Q: What surface of the target, an acylphosphatase from Aquincola, does this nanobody cover?

A: A helix, the neighbouring strands and a proline-rich loop near the N-terminus. All structures and binding outcomes here come from computation, not experiment.

Q: The target sequence is MMMNLAAPVRPTPVLDDPPEHWCARVRGHLHGTGYCDACVQTARRIGLAGWARNRKDGSVEVALHGSVAQLLEMRRWLADGPALAEVRSIEWRQVSCTASTSSRFERRLMV

The starting nanobody is QVQLAETGGGLVQPGGARTLSCAASESVSSMAAMGWYRQAPGKPRELVAEILSGGKTFYGDSLKGRFTISRDNAANTVNLQMNNLAPEDTALYYCNAYLWRRGILYKYWGQGTQVTVSS

Predicted structure:
């Protein structure tokens, strides 16, 4: 007589979720350090879509679209930035949709 | 399997403070990230705070600097200090964690702890 022989439950990746949209506002000593350009280059290397731009108040604004894994890697970079940057805070918000029609990552003009 | 247990919820007066704690069944220092989300009735879930393995922190943009996330490796917890609470902070607060296993990223959730700020 066989008892109920259940196969071991394999963990499933919970990160098959659909791509997410996030916005970030990065504050600190960023202008003049190359932060915004380095942000664009890093997002492109990771494969994220979206954009980054400098703000007149000295912050950097970032819109990101991609997988949870890509977004986690990008968050690690955002917190450090290039060598001369000093990141003091990052505000981070998931959005339901950004008005991006591009699959690329762009630098936008300062506002 | 990672298990997450939230404590510290309850009823709070407006202007009050509260600390939420998330205990993990594995080392909190080994997680790629841990954090807190919240969901009020009829609203989408939103990020409250997140701490990465290197100690860097991220905050939701609606918090106005009132909340602080920290990791206590000795207690094996991730904690959320909430100050100057208001009725709009009433929500079910969930701990979450991200962990890499053999090149695959996994996400884990706790069951949540309710914080209610009376009007």

How do they meet?

A: Numbering each chain sequentially, the binder's CDR2 lies across target Arg75, Ala79 and Trp92, while CDR3 reaches the loop around target Pro13 and the helix at Leu72. Each round edits the template, meaning the best binder so far.

Q: Do Tyr98 to Phe and Lys107 to Arg, both in CDR3, weaken the interaction?

A: No, it is predicted to tighten. Without the hydroxyl, ring 98 keeps target Val68 and adds Val14, both nonpolar partners. Position 107 trades Val14 contact and a salt bridge to target Asp17 for a bridge to Glu20 and a backbone hydrogen bond with Thr12. Either edit could be responsible, and both enter the template.

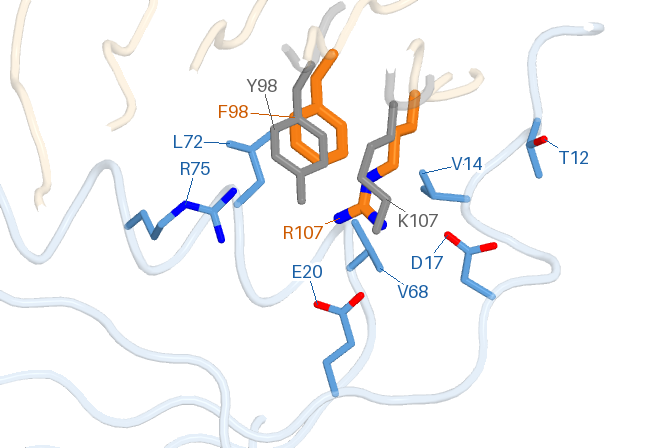
Lys107 to Arg and Tyr98 to Phe near target Val14, Asp17, Glu20 and Val68, with old side chains gray, new ones orange and target residues blue. Each close-up shows one of several predicted models, with close polar atoms joined by dashes; a bond that most other predictions lack is treated as absent in the text.

Q: What's the verdict on Phe58 to Tyr in CDR2 with Phe98 to Val?

A: Unfavourable, with much weaker predicted binding. Phe58 lies against target Arg75, Ala79, Ile90 and Trp92, and Phe98 against Val14 and Val68. The variant cannot be placed reliably, so a poorly accommodated hydroxyl or a shortened reach are only guesses. The template stays.

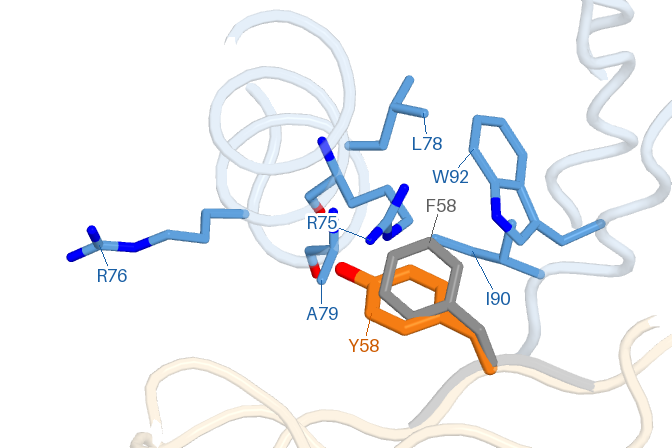
Phe58 to Tyr, overlaid on the template's pose, near target Arg75, Ala79, Ile90 and Trp92.

Q: Is binding impaired by Ile104 to Leu in CDR3?

A: Not at all; the prediction is that it's enhanced. Isoleucine only grazes target Pro13, whereas leucine, branching farther from the backbone, settles against the ring, which probably explains the gain. Binder Glu50 also adds close contact with target Arg75, though Phe98 loses target Val14. Leu104 is kept.

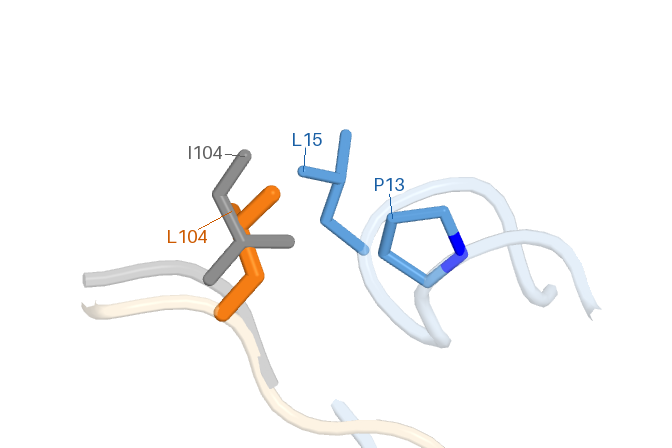
Ile104 to Leu beside target Pro13 and Leu15.

Q: Would you estimate that Leu52 to Ile, Phe58 to Asn, Phe98 to Tyr and Tyr106 to Leu together improve, impair or maintain binding?

A: They likely impair it, badly. Positions 52 and 98 keep their partners. Asn58 hydrogen-bonds to target Trp92 but abandons Arg75, Ala79 and Ile90, and Leu106 loses target Thr12. Reduced nonpolar coverage may be the cost, though no edit is isolated. None is adopted.

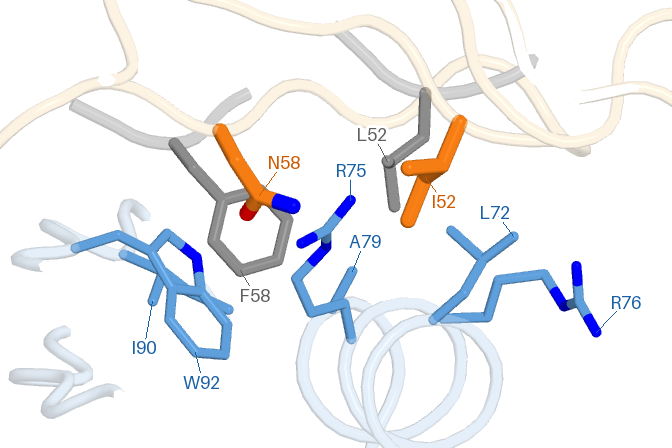
Phe58 to Asn and Leu52 to Ile near target Arg75, Arg76, Ile90 and Trp92.

Q: Would Glu50 to Ser, Leu104 to Val, Leu105 to Ile and Tyr108 to His leave the nanobody binding any differently from the template?

A: Yes, far more weakly, in a different modelled pose. Ser50 in CDR2 cannot replace glutamate's salt bridge to target Arg75. In CDR3, Val104 moves from target Pro13 to Met1, Ile105 loses Val14 and Leu72 while keeping Ala69, and His108 leaves Pro11. The blame can't be divided, and the template stands.

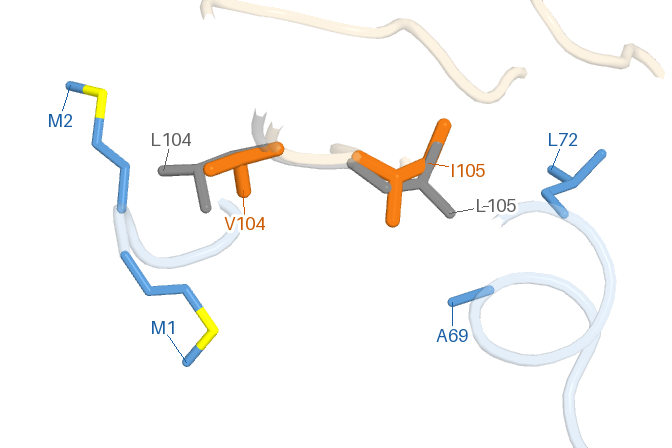
Leu105 to Ile and Leu104 to Val near target Met1, Ala69 and Leu72, with the template overlaid on the new pose.

Q: Do Glu50 to Ser, Thr57 to Asn, Leu105 to Arg and Tyr108 to Ser weaken the interaction?

A: Yes, sharply, according to the prediction, which yields no trustworthy arrangement. Thr57 has no stable partner to lose. The other edits remove the charge facing target Arg75, put a charge where leucine meets Val14, Ala69 and Leu72, and take away the ring against Pro11. Any could hurt, and all are dropped.

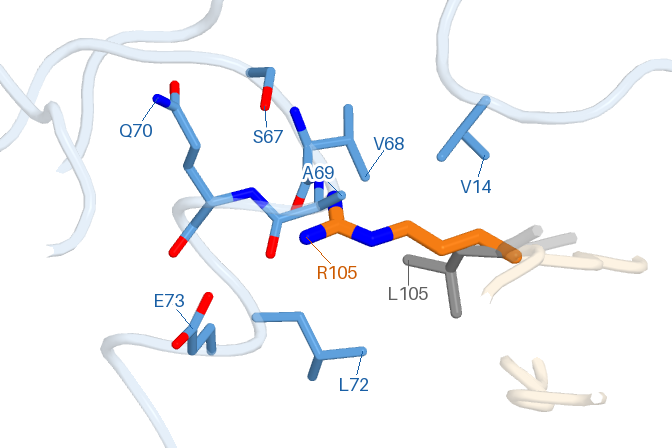
Leu105 to Arg, overlaid on the template's pose, near target Val14, Ala69 and Leu72.

Q: What's the verdict on Leu105 to Met?

A: Unfavourable: computed binding falls steeply. Methionine keeps target Leu72 but loses Ala69 and Val14, including the backbone hydrogen bond. Across the interface, binder Lys56 and Tyr59 lose hydrogen bonds to target Ala79 and Ile90. A long, flexible chain seems to seat CDR3 less well, so leucine stays.

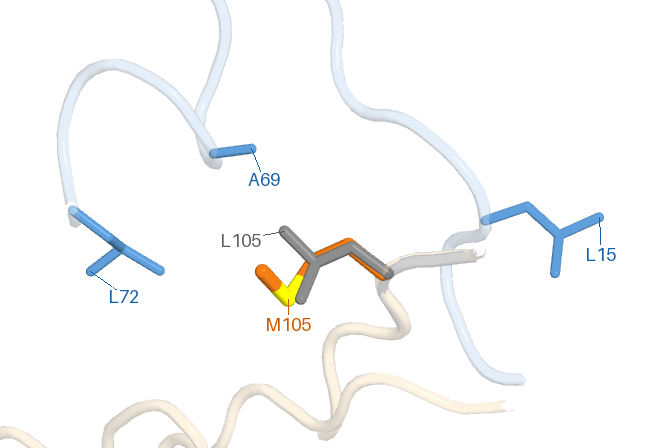
Leu105 to Met near target Leu15, Ala69 and Leu72, with the template overlaid on the new pose.

Q: Is binding impaired by Glu50 to Thr with Tyr108 to Trp?

A: Yes, severely in the model, and the nanobody sits differently. Position 50 gives up its salt bridge to target Arg75 and hydrogen-bonds to Glu20, while the larger ring at 108 meets target Ala6 instead of Pro11. Losing the charge pair is a plausible cause, but 108 changes too. Neither edit is kept.

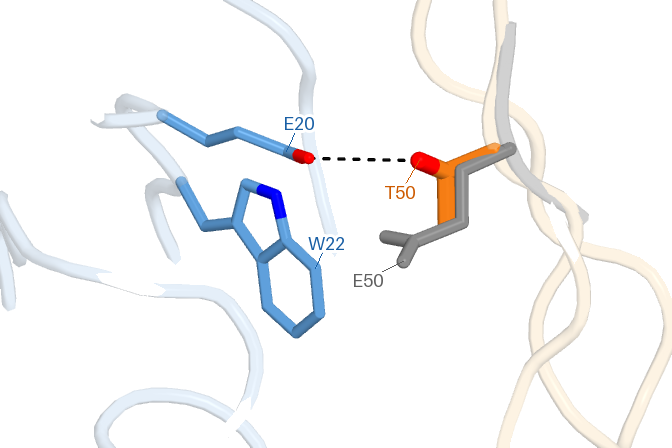
Glu50 to Thr near target Glu20 and Trp22, with the template overlaid on the new pose.

Q: What's your estimate for Tyr106 to Ile in CDR3?

A: It likely impairs binding greatly. Tyrosine spans target Pro11, Thr12 and Pro13, whereas isoleucine merely brushes Val14 and Leu15. The pose shifts, and binder Leu105 loses its hold on target Val14. Flat aromatic rings stack well against proline, which may be why this loop favours tyrosine. Tyr106 remains.

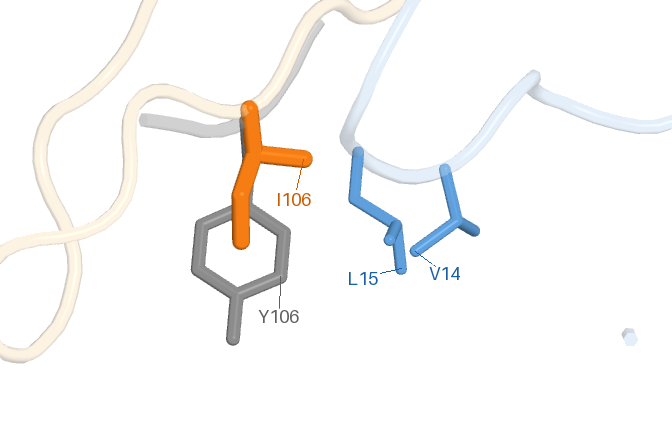
Tyr106 to Ile near target Val14 and Leu15, with the template overlaid on the new pose.

Q: Would Leu52 to Phe in CDR2 make the nanobody bind any differently?

A: Yes, the predicted binding is much weaker. Leucine rests against target Arg76, and phenylalanine adds Leu72 and Arg75. However, binder Glu50 loses close packing with Arg75, and binder Lys56 and Tyr59 lose hydrogen bonds to target Ala79 and Ile90. The ring may gain its contacts by displacing its neighbours. The template is unchanged.

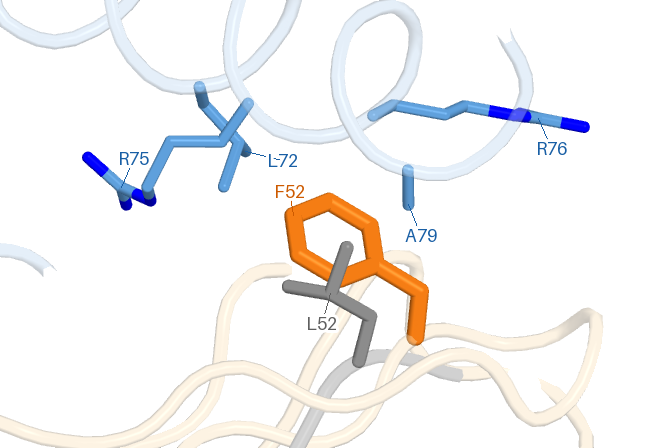
Leu52 to Phe beside target Leu72, Arg75 and Arg76.

Q: Does Leu52 to Gly weaken the interaction?

A: Yes, a large loss is expected. Glycine has no side chain to cover target Arg76, and binder Glu50 and Lys56 again lose those contacts. With both Phe and Gly faring poorly, a medium-sized side chain seems to support CDR2 best. Leu52 stays.

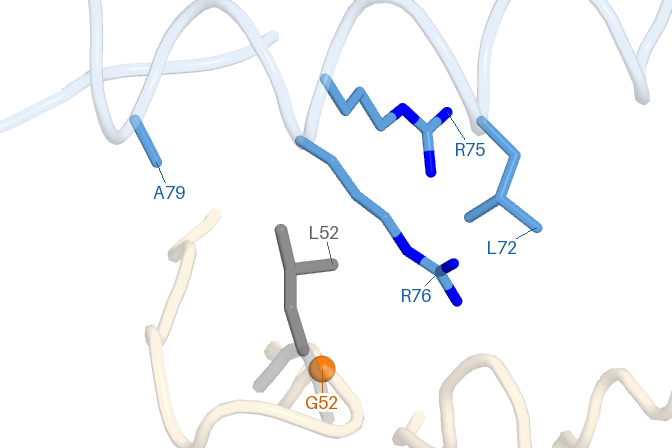
Leu52 to Gly near target Arg75, Arg76 and Ala79.

Q: What's the verdict on Arg107 to Gln?

A: Unfavourable, with a steep predicted drop and no dependable placement on the target. Neutral glutamine cannot form arginine's salt bridge to target Glu20. Since the starting lysine also pairs with an acid, Asp17, positive charge probably matters here. Arg107 is retained.

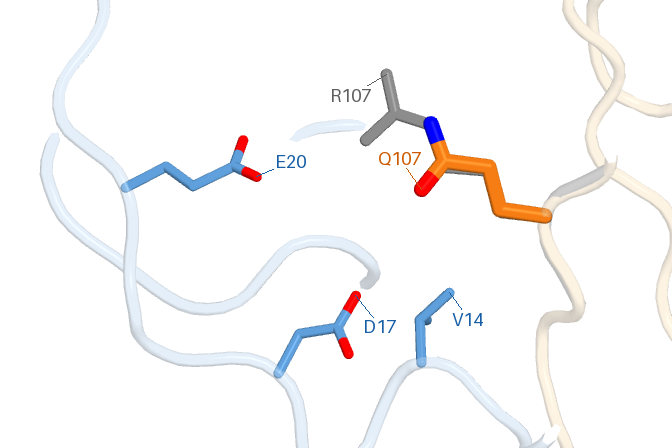
Arg107 to Gln, overlaid on the template's pose, near target Asp17 and Glu20.

Q: Is binding impaired by Phe58 to Leu, Tyr59 to Asn, Trp100 to Ile and Leu105 to Val?

A: No, it's predicted to be enhanced. Leu58 loses target Ala79 but still covers Arg75, Ile90 and Trp92. Asn59 preserves the backbone hydrogen bonds to target Ile90 and Trp92, and CDR3 position 100 remains marginal. Val105 loses target Leu72 but, unlike methionine, holds Val14 and Ala69. These contacts don't explain the gain, and no single edit can be credited. All four join the template.

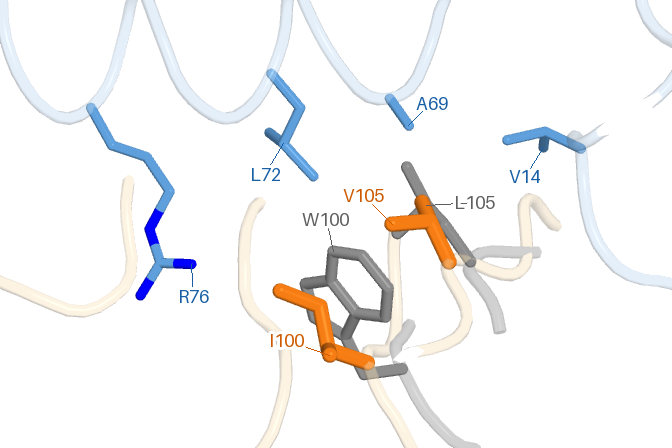
Leu105 to Val and Trp100 to Ile near target Val14, Ala69, Leu72 and Arg76.

Q: Is Phe98 to Met likely to improve, impair or maintain binding?

A: It likely maintains it. Methionine keeps target Leu72 and lets go of Val68. Binder Arg107 takes up Val68, while Ile100 and Val105 close in on target Leu72, perhaps compensating. With no clear gain, Phe98 stays.

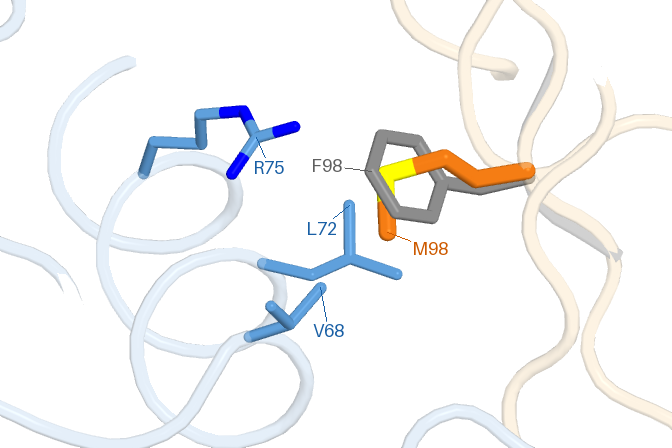
Phe98 to Met near target Val68, Leu72 and Arg75.

Q: Would Ser53 to Asp and Asn59 to Asp, both in CDR2, leave binding any different?

A: No, it's essentially the same in the model. Asp53 turns a glancing contact with target Arg76 into a salt bridge, whose benefit may be offset by the cost of shedding water. Asp59 keeps the bonds to target Ile90 and Trp92, which use only its backbone. Neither is carried forward.

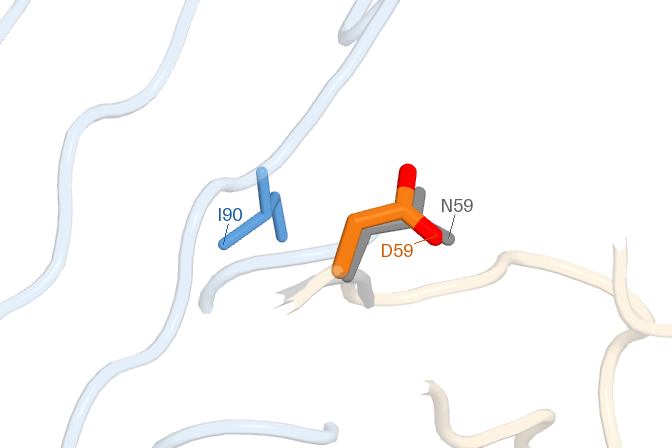
Asn59 to Asp beside target Ile90.

Q: Does Ile100 to Val weaken the interaction?

A: No, it's expected to be essentially unaffected. Isoleucine only skims target Arg76, and valine skims Leu72 and Arg76, so one carbon fewer probably matters little. The template keeps Ile100.

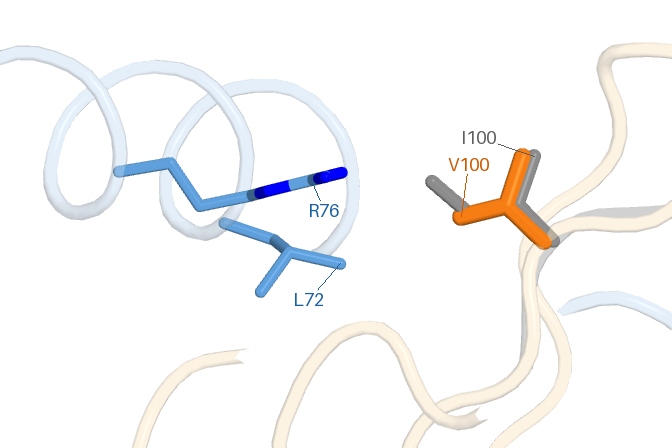
Ile100 to Val near target Leu72 and Arg76.

Q: What's the verdict on Leu52 to Lys with Tyr108 to Phe?

A: Unfavourable, with far weaker computed binding and an uncertain pose. Lysine would bring positive charge to where leucine meets target Arg76, while the ring against target Pro11 loses its hydroxyl. Repulsion is plausible but unproven with the edits combined. Both are set aside.

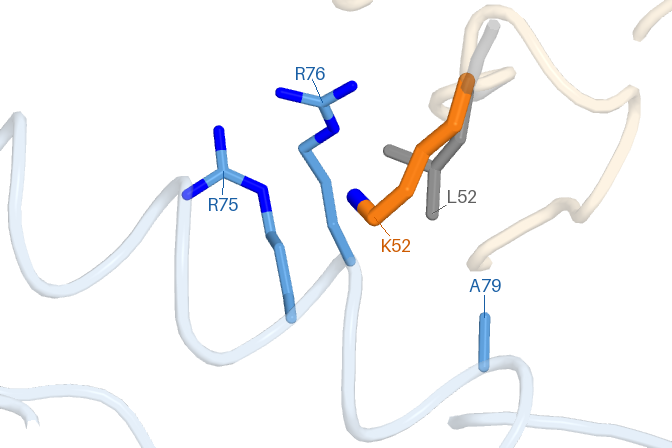
Leu52 to Lys, overlaid on the template's pose, near target Arg75, Arg76 and Ala79.

Q: Which design is best overall?

A: The current template, predicted to bind far better than the start, with a confidently modelled interface. It carries Phe58 to Leu, Tyr59 to Asn, Tyr98 to Phe, Trp100 to Ile, Ile104 to Leu, Leu105 to Val and Lys107 to Arg.

Its sequence is QVQLAETGGGLVQPGGARTLSCAASESVSSMAAMGWYRQAPGKPRELVAEILSGGKTLNGDSLKGRFTISRDNAANTVNLQMNNLAPEDTALYYCNAFLIRRGLVYRYWGQGTQVTVSS

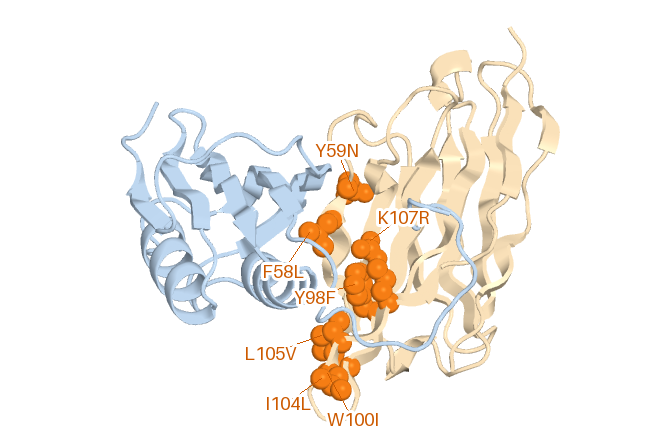
The whole final complex, with the target pale blue, the binder pale orange and side chains that differ from the start as orange spheres.

Q: What does this target want from a binder?

A: In CDR3, the predictions favour Leu104 and aromatic Tyr106 against target Pro13, valine or leucine at 105 against Val14 and Ala69, and positive Arg107 facing Glu20. Phenylalanine or methionine serves at 98, beside target Leu72, and position 100 accepts isoleucine or valine.

In CDR2, they favour medium-sized Leu52 against target Arg76, a nonpolar residue at 58 over Ile90 and Trp92, and backbone pairing at 59, where the side chain can vary. Binder Lys56 and Asp61 form salt bridges with target Asp80 and Arg93, and binder Leu47 covers Trp22 and Trp92, though none is varied here. Glu50 against target Arg75 and Tyr108 against Pro11 look worth keeping, although their replacements appear only in combinations.

The predictions argue against Phe or Gly at 52, Met at 105, Ile at 106 and Gln at 107, and against gaining local contacts at the expense of the backbone hydrogen bonds to target Val14 and Ile90.